# Antibody mutations against a bacterial DUF302 domain-containing protein

Target, a bacterial DUF302 domain-containing protein: MSYYFSKTLHISFDRAIAKVTESLQQSGFGILTEIDVQATMMKKLKIDMQSYKILGACNPAFAYQALQIEDKIGTMLPCNVVVQQTENGVEIAAIDPVASMQAVENPTLKEISEQVRVKLEEAIDRLED

Starting antibody Fv, with heavy (HC) and light (LC) chains each numbered sequentially: VH: QVQLLESGGKLVKPGGSLRLSCAASGFTFSRSNMIWIRQAPGKGLEWISYIDRDGDDIIYADSLMGRFTISRDNAKNSLYLQMNSLRTEDTAVYYCARLGRMNLYKHEPGGGLEHWGQGTLVTVSS VL: DIVMTQSPLSLPVTPGEPASISCRSSQSLVNDYNVNLLEWYLQKPGQSPQLLIYLNSERASGVPDRFSGSGSGTDFTLKISRVEAEDAGVYYCMQVFEDPDTFGGGTKVEIK

Modelled complex:
């Protein structure tokens, strides 16, 4: 069982960020956080790497419902989406929330995580060059 | 294979100017961070300047006192060092170097100044 | 700027014997993630310098495991467990903790 959904695009890194942001918005997700891993590695370790960003995507309605059911579920929020430059193009990968929440023993949360999975998978599937 | 080749070193008089070039091949130059280092004859290594892949982050050693300018032309795979108001203490072999780059996809570590050119000699003398 | 001081200035070594080179910094090179931002380079006679160690203890590609870096804070050591003839040259440490990066003065290793 994979813990993510992914697709590779053959466009620039910055255009891939714009496209996934737009596709996530169409599925009801806003970007709340952004981590520039490439810049962080250079600043903190003087180590260079490919462009790599982690985007924290949040659908507020689903987050509100999940927090009411499991107050510590914030440890698994927001949903992370990785965008990285590879030799074969720009790969975008979104977390599968059903896989990430397997350790949570709260059956009411399962329905919410499945609905979030559908929306994230749709956002990834919608990406095209 | 990564290759760096410096050129432009020659004899110049004090107060003169000189532009060094570093030709890069065997890697994606436009995604690489580059450094100049020099070594006076019989002396140790001296770090001079750094330029990031886009030319947005540039750092100079304090000893240069604003006399040198690093630049790059990514379309020509070339790094440059413009040296002005040259002094006899600028006499050195000048090296270009590429900062090592890890490859997450291939699980290859990387760091430090992994690749160096062979150097070009600048002599500043009356 | 951070001053890097190496000792000894010259180190004659018999082949097969260990060697140890010291590098001291004028301020700590440990960052907020408990990582020492120090590198080691070797310049063999007539050659360009080559990277040996980065992040204090990580060997660069192709560097034999007889080379190891250790130390923390302001005191660092490069060790060669069993010196070989091709190890002759001048060894430099370099800090990358703050701009500008700075080299040590060098330690010349001579094989007897």
């Amino acid at each position: 069982m994979s813990y993510y959904f992914s697709k590779t695009l053959h466009i620039s890194f910055d255009r891939a960020i714009a496209k996934v942001t737009e596709s996530l918005q169409q599925s009801g997700f806003g970007i709340l956080t952004e981590i520039d891993v490439q810049a962080t590695m250079m600043k903190k370790l003087k180590i260079d790497m490919q462009s790599y960003k982690i985007l924290g995507a949040c659908n507020p309605a689903f987050a509100y419902q999940a927090l009411q059911i499991e107050d510590k579920i914030g440890t698994m929020l927001p949903c992370n989406v990785v965008v990285q430059q590879t030799e074969n193009g720009v790969e975008i990968a979104a977390i599968d929330p059903v896989a990430s929440m397997q350790a949570v023993e709260n059956p009411t949360l399962k329905e919410i995580s499945e609905q979030v999975r559908v929306k994230l998978e749709e956002a990834i599937d919608r990406l095209e060059d | 294979q990564v290759q760096l080749l410096e050129s432009g070193g020659k004899l110049v008089k004090p107060g003169g100017s000189l532009r060094l070039s570093c030709a890069a091949s065997g890697f994606t130059f436009s995604r690489s961070n580059m450094i100049w280092i020099r070594q006076a004859p019989g002396k140790g290594l001296e770090w001079i300047s750094y330029i990031d892949r886009d030319g947005d982050d540039i750092i100079y050693a304090d000893s240069l006192m604003g006399r040198f300018t690093i630049s790059r032309d990514n379309a020509k795979n070339s790094l440059y060092l413009q040296m002005n108001s040259l002094r006899t203490e600028d006499t050195a072999v000048y090296y270009c170097a590429r900062l090592g780059r890890m490859n997450l996809y291939k699980h290859e570590p990387g760091g430090g100044l992994e690749h160096w050119g062979q150097g070009t000699l600048v002599t500043v003398s009356s | 700027d951070i001053v890097m001081t190496q000792s000894p200035l010259s180190l004659p070594v018999t082949p097969g014997e260990p060697a140890s080179i010291s590098c001291r910094s004028s301020q700590s090179l440990v960052n907020d993630y408990n990582v020492n931002l120090l590198e080691w380079y070797l310049q063999k006679p007539g050659q360009s310098p080559q990277l040996l160690i980065y992040l204090n203890s990580e060997r660069a590609s192709g560097v034999p495991d007889r080379f190891s870096g250790s130390g923390s804070g302001t005191d660092f050591t490069l060790k060669i467990s069993r010196v070989e003839a091709e190890d002759a040259g001048v060894y430099y440490c370099m800090q990358v903790f703050e701009d500008p990066d700075t080299f040590g003065g060098g330690t010349k290793v001579e094989i007897k």

All structures and outcomes here are computed predictions, untested by experiment.

## HC R to Q at position 101 and M to A at position 102

These CDR-H3 mutations scored above the starting design and became the current lead. HC Q101 traded a salt bridge with target D48 for a hydrogen bond and also reached Q50. HC A102 gave up contact with target I47 but kept its backbone hydrogen bond to D48, which gained another from HC N33. Smaller side chains may have let the loop settle better.

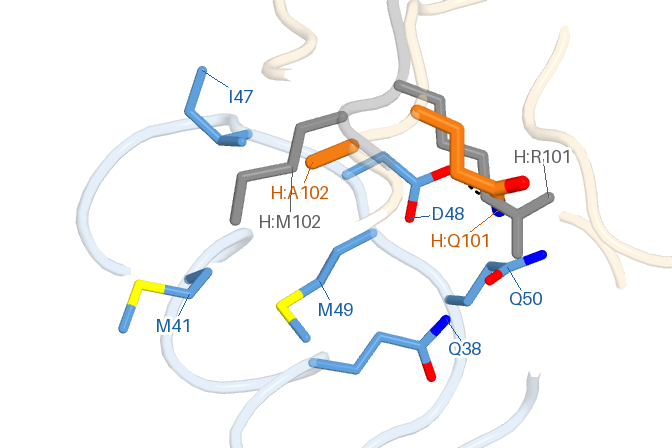
HC Q101 and A102 near target I47, D48, M49 and Q50, with old side chains gray, new ones orange and target residues blue. Each close-up shows one of several predicted models, with close polar atoms joined by dashes; only those that persist from model to model count as bonds in the text.

## HC N to V at position 103 and G to T at position 111

The predicted effect of this CDR-H3 pair was negative. Nonpolar HC V103 could not keep asparagine's hydrogen bond to target E87. HC T111 lost glycine's faint contact with target I47, as LC Y54 also left that residue.

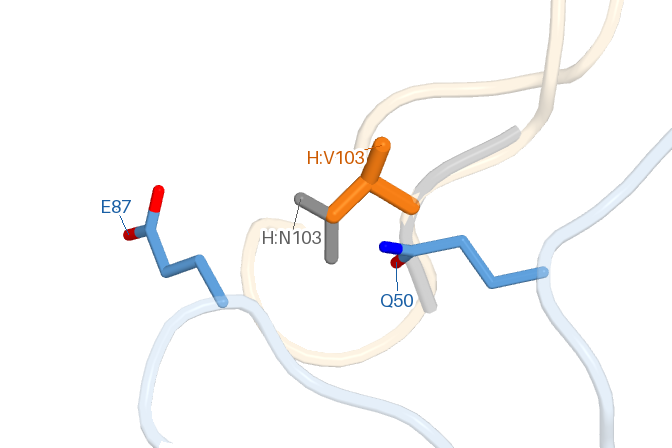
HC N to V at position 103, near target Q50 and E87.

## HC R to N at position 53 and G to H at position 100

The design scored far below the current lead and could not be placed reliably. Neutral asparagine removed the CDR-H2 charge that had formed a salt bridge with target D48. Histidine added bulk where the CDR-H3 glycine had grazed the same residue, possibly crowding it.

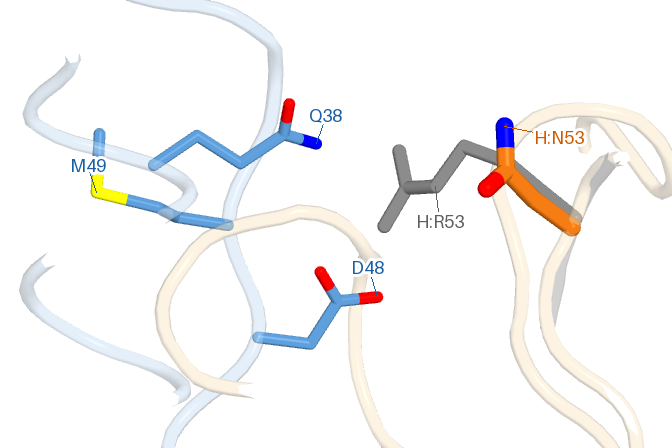
HC N53 laid onto the earlier pose, near target Q38, D48 and M49.

## HC G to K at position 100 and A to Y at position 102

These mutations were expected to reduce affinity sharply, and the binding geometry was uncertain. Both enlarged side chains where HC A102 had hydrogen-bonded to the backbone of target D48 and touched M49. Lysine's charge might have suited D48, but space may have mattered more.

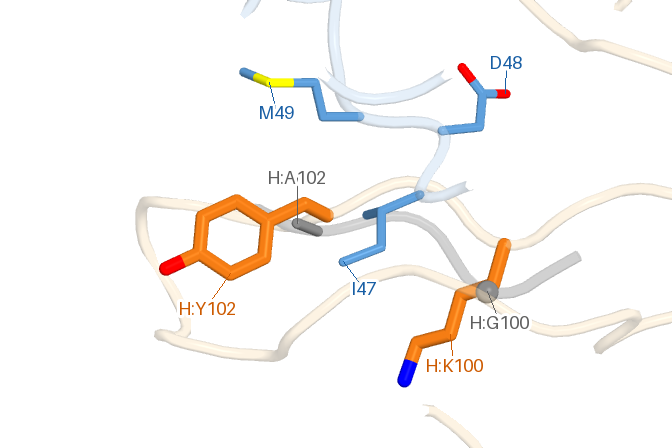
HC K100 and Y102 near target I47, D48 and M49.

## HC N to D at position 103, LC Y to H at position 54 and V to A at position 96

This combination scored below the current lead. HC D103 put a negative charge beside target E87, suggesting repulsion. Framework residue LC H54 still met target I47, while LC A96 in CDR-L3 kept its backbone hydrogen bond to K46 but lost valine's packing.

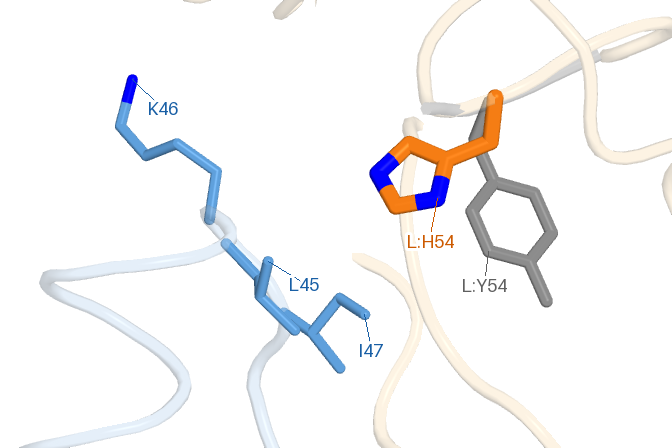
LC Y to H at position 54, near target L45, K46 and I47.

## HC L to P at position 104 and Y to E at position 105

The predicted effect was positive, and the design became the current lead. HC P104 preserved contact with target M49 and Y52, perhaps while stiffening CDR-H3. HC E105 stayed against target T86 and hydrogen-bonded to the E87 backbone. HC N103 lost its bond to E87, but HC Q101 gained one to Q50.

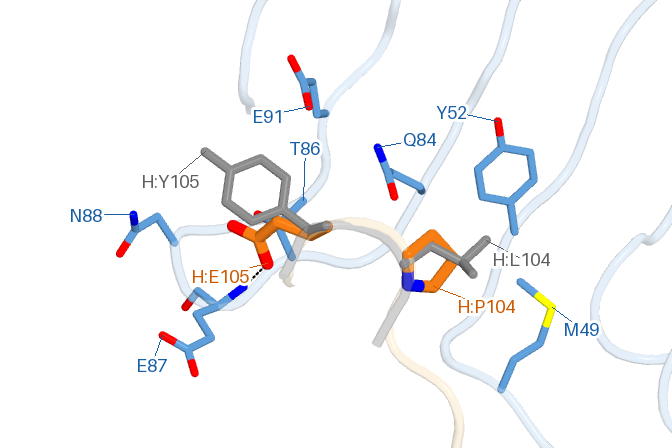
HC P104 and E105 near target M49, Y52, T86 and E87.

## HC R to V at position 53 and LC L to V at position 55

The design scored far below the current lead. HC R53 had only brushed target Q38 and M49 in that lead, and valine brushed Q38 alone. In CDR-L2, the shorter LC V55 scarcely reached target I47, and HC Q101 lost its bond to Q50. These modest changes did not fully explain the drop.

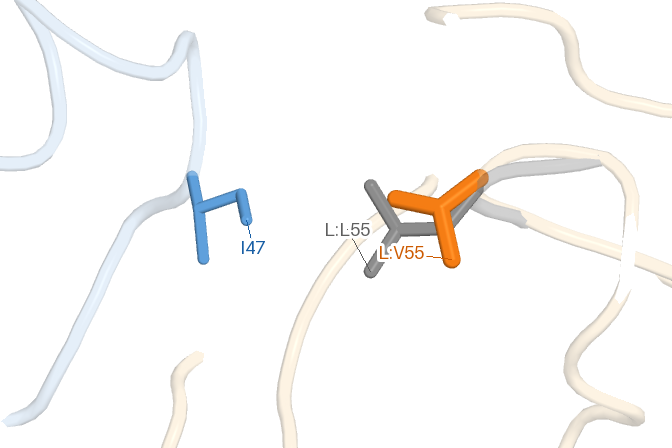
LC L to V at position 55 near target I47, with the old binder laid onto the new pose.

## HC L to I at position 99 and P to K at position 104

A large reduction in affinity was expected, and no dependable complex emerged. HC L99 had rested against target M42 and D48, and HC P104 against M49 and Y52. Isoleucine's branching near the backbone, or the loss of proline's rigidity, may have disturbed CDR-H3.

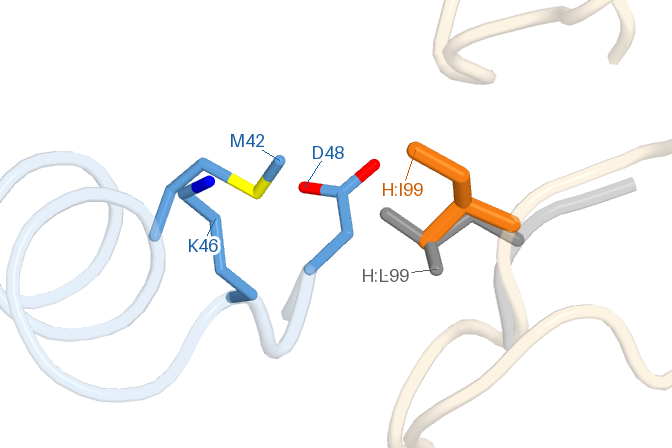
HC L to I at position 99, near target M42, K46 and D48.

## HC Y to R at position 50, LC Y to N at position 33 and Y to D at position 54

The predicted effect was strongly negative, with the pose unresolved. HC Y50 in CDR-H2 had grazed target M42, LC Y33 in CDR-L1 had touched and hydrogen-bonded to K44, and LC Y54 had covered I47. Charges beside the hydrophobic M42 and I47 were plausible liabilities.

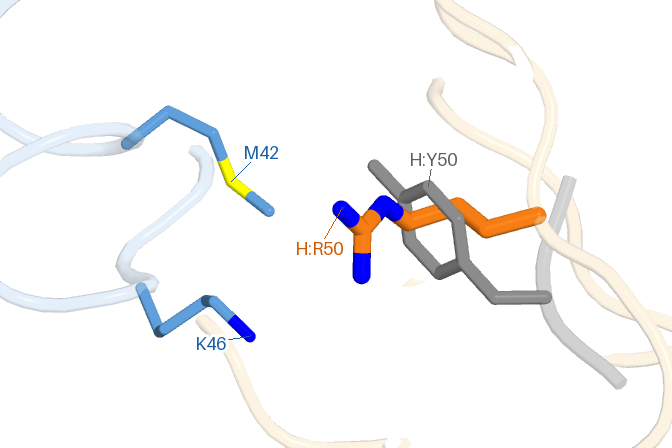
HC Y to R at position 50, near target M42 and K46.

## LC Y to E at position 33 and L to V at position 55

This design scored about level with the current lead, which was retained. LC E33 formed a salt bridge with target K44, while LC V55 again loosened contact with I47. The effects may have cancelled, but tolerance of LC V55 here pointed toward HC V53 as the earlier problem.

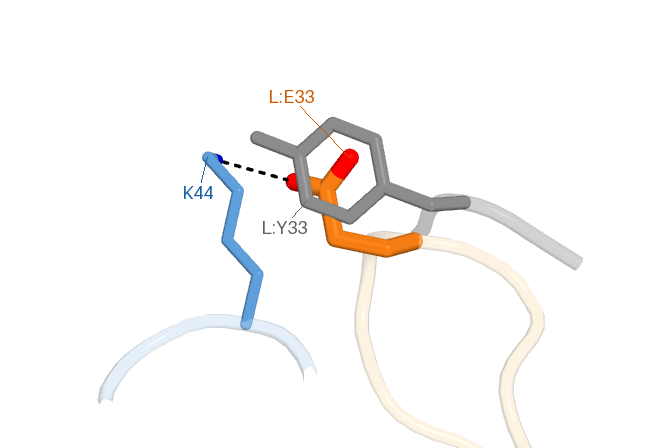
LC Y to E at position 33, near target K44.

## HC R to E at position 53, L to F at position 99 and LC Y to G at position 54

Together these were expected to reduce affinity greatly. HC E53 reversed a charge that had once paired with target D48. HC F99 kept target M42 but lost D48, and LC G54 had no side chain to cover I47. The bond from HC Q101 to target Q50 also disappeared.

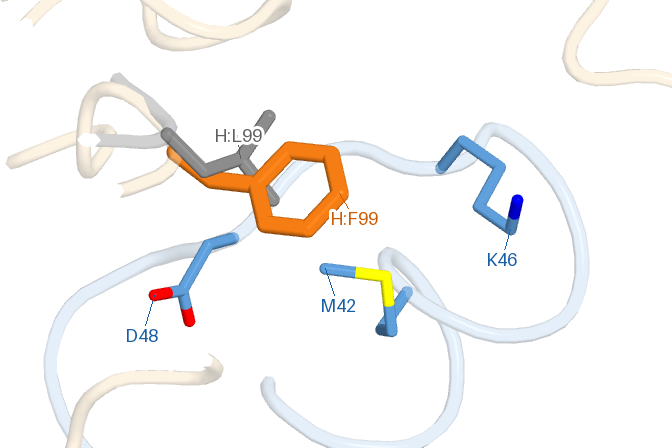
HC L to F at position 99, near target M42, K46 and D48.

## HC L to R at position 99 and E to S at position 105

The predicted effect was roughly neutral, and neither mutation was kept. HC R99 left target M42 and D48 to hydrogen-bond with the K46 backbone, perhaps at the cost of bringing like charges together. HC S105 still touched target T86 but lost the bond to E87.

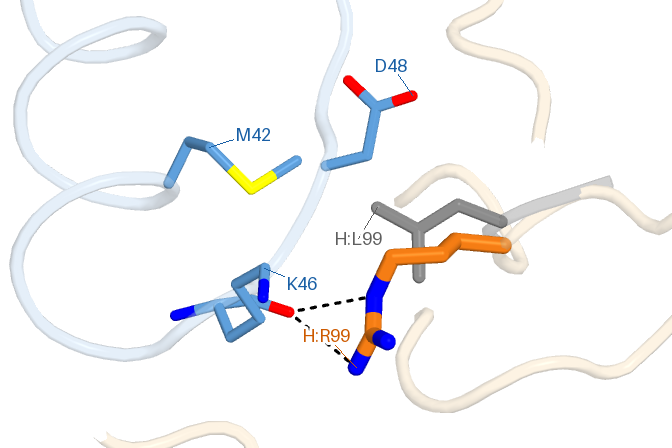
HC L to R at position 99, near target M42, K46 and D48.

## HC Q to S at position 101 and G to L at position 111

This pair scored far below the current lead and gave no trustworthy pose. Serine was probably too short to reproduce glutamine's hydrogen bonds to target D48 and Q50, while leucine added bulk near I47.

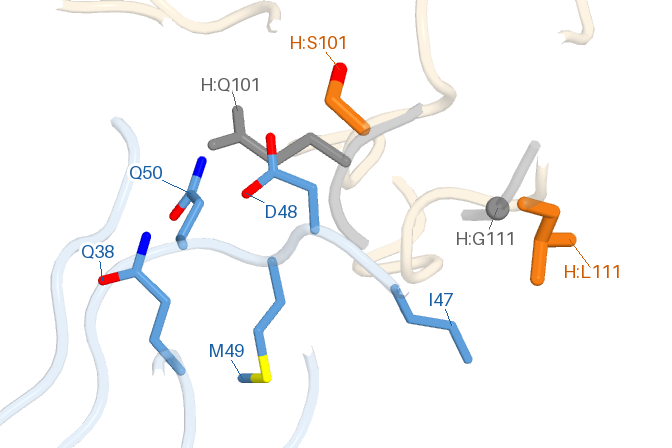
HC S101 and L111 near target I47, D48, M49 and Q50.

## HC R to N at position 31 and G to I at position 111

Affinity was expected to fall substantially. Both arginine and asparagine in CDR-H1 only skimmed the target around D48. HC I111 gained contact with target I47 as LC L55 lost it, suggesting that the new side chain disrupted existing packing.

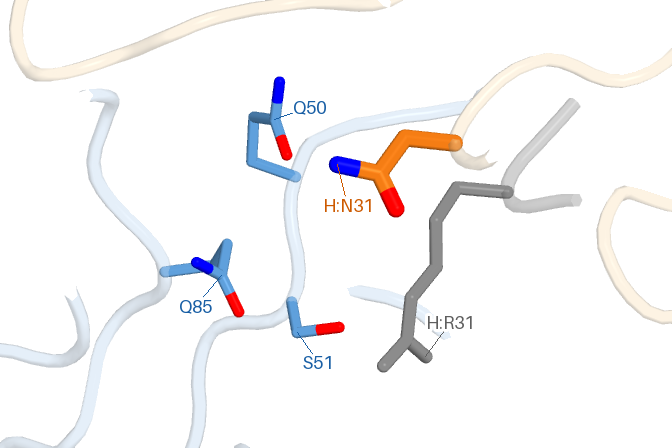
HC R to N at position 31, near target Q50, S51 and Q85.

## HC A to M at position 102 and K to N at position 106

The score was essentially unchanged, so the current lead stood. HC M102 regained target I47 and kept the backbone bond to D48, but lost one to Q50. HC N106 gave up lysine's salt bridge with target E87. Added packing may have offset these polar losses.

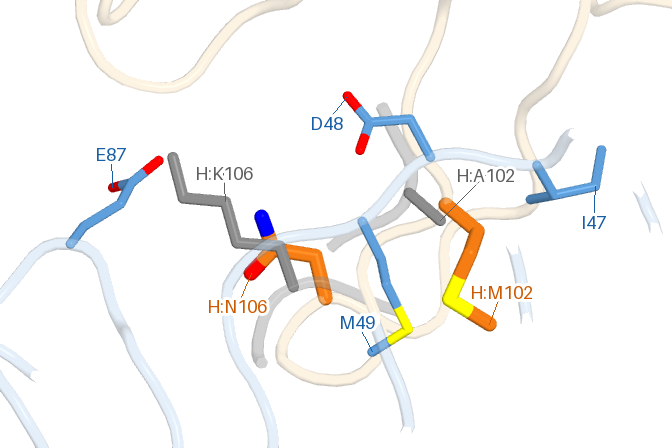
HC M102 and N106 near target I47, D48, M49 and E87.

## HC G to S at position 111 and LC N to F at position 31

The predicted effect was severely negative, and the binder's placement was doubtful. In CDR-L1, phenylalanine could not supply asparagine's hydrogen bond to the target K44 backbone. Even a small serine near target I47 may have upset a CDR-H3 shape that needed glycine.

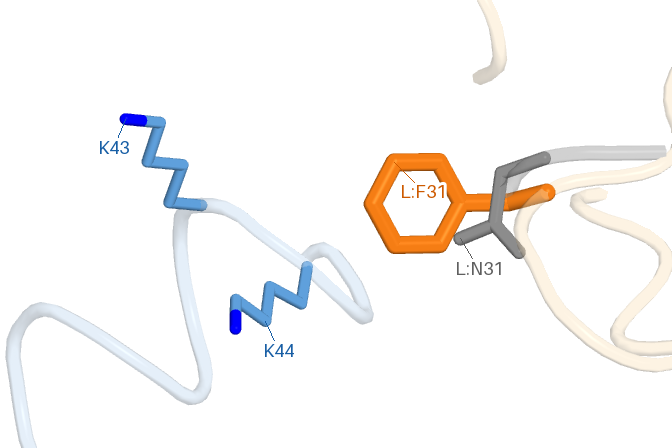
LC F31 laid onto the earlier pose, near target K43 and K44.

## HC H to K at position 107, G to A at position 110 and LC Y to L at position 33

These mutations were expected to enhance affinity, and the design became the current lead. LC L33 lost tyrosine's hydrogen bond but still lay against target K44, which gained a salt bridge from LC D32. In CDR-H3, position 107 stayed clear of the target and position 110 still grazed I47, so contacts revealed no role for either HC mutation.

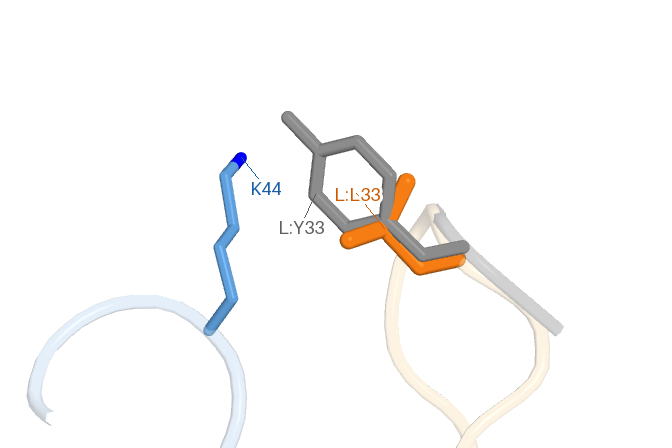
LC Y to L at position 33, near target K44.

## The final design

The best design scored far above the start, with a confidently predicted interface. It carried HC Q101, A102, P104, E105, K107 and A110, plus LC L33.

Final sequence: VH: QVQLLESGGKLVKPGGSLRLSCAASGFTFSRSNMIWIRQAPGKGLEWISYIDRDGDDIIYADSLMGRFTISRDNAKNSLYLQMNSLRTEDTAVYYCARLGQANPEKKEPAGGLEHWGQGTLVTVSS VL: DIVMTQSPLSLPVTPGEPASISCRSSQSLVNDLNVNLLEWYLQKPGQSPQLLIYLNSERASGVPDRFSGSGSGTDFTLKISRVEAEDAGVYYCMQVFEDPDTFGGGTKVEIK

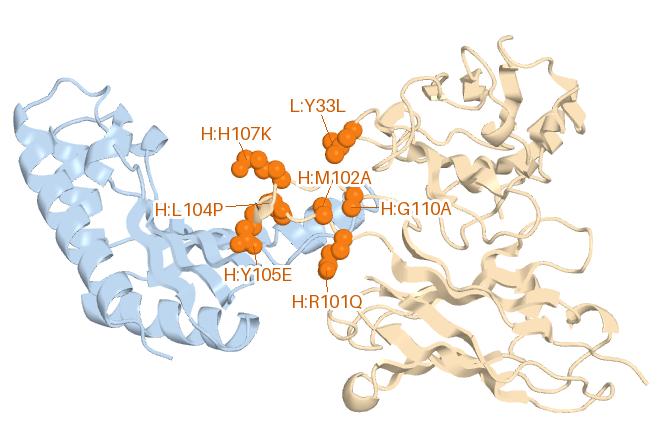
The final complex, with the target pale blue, the binder pale orange and mutated side chains as orange spheres.

## What the predictions favored

Because mutations came in groups, individual preferences remained inferences. The interface centered on target K44 to Q50. Target D48 favored polar partners in HC N33, R53 and Q101, with the backbone bond at HC 102 available to alanine or methionine. Target L45 and I47 suited hydrophobic cover from LC V35, L37, Y54 and L55.

Target K44 and K46 paired with acidic LC D32 and D101, and LC N31 bonded to the K44 backbone. At the other edge, HC P104 met target M49, HC E105 met T86 and the E87 backbone, and basic HC K106 complemented E87.

The predictions argued against replacing HC G100, G111, R53 or N103, or LC Y54, since every design that did so scored lower. They favored keeping those glycines and spreading hydrogen bonds around target D48 and Q50, while avoiding charge against I47 or an acid at HC 103 beside E87.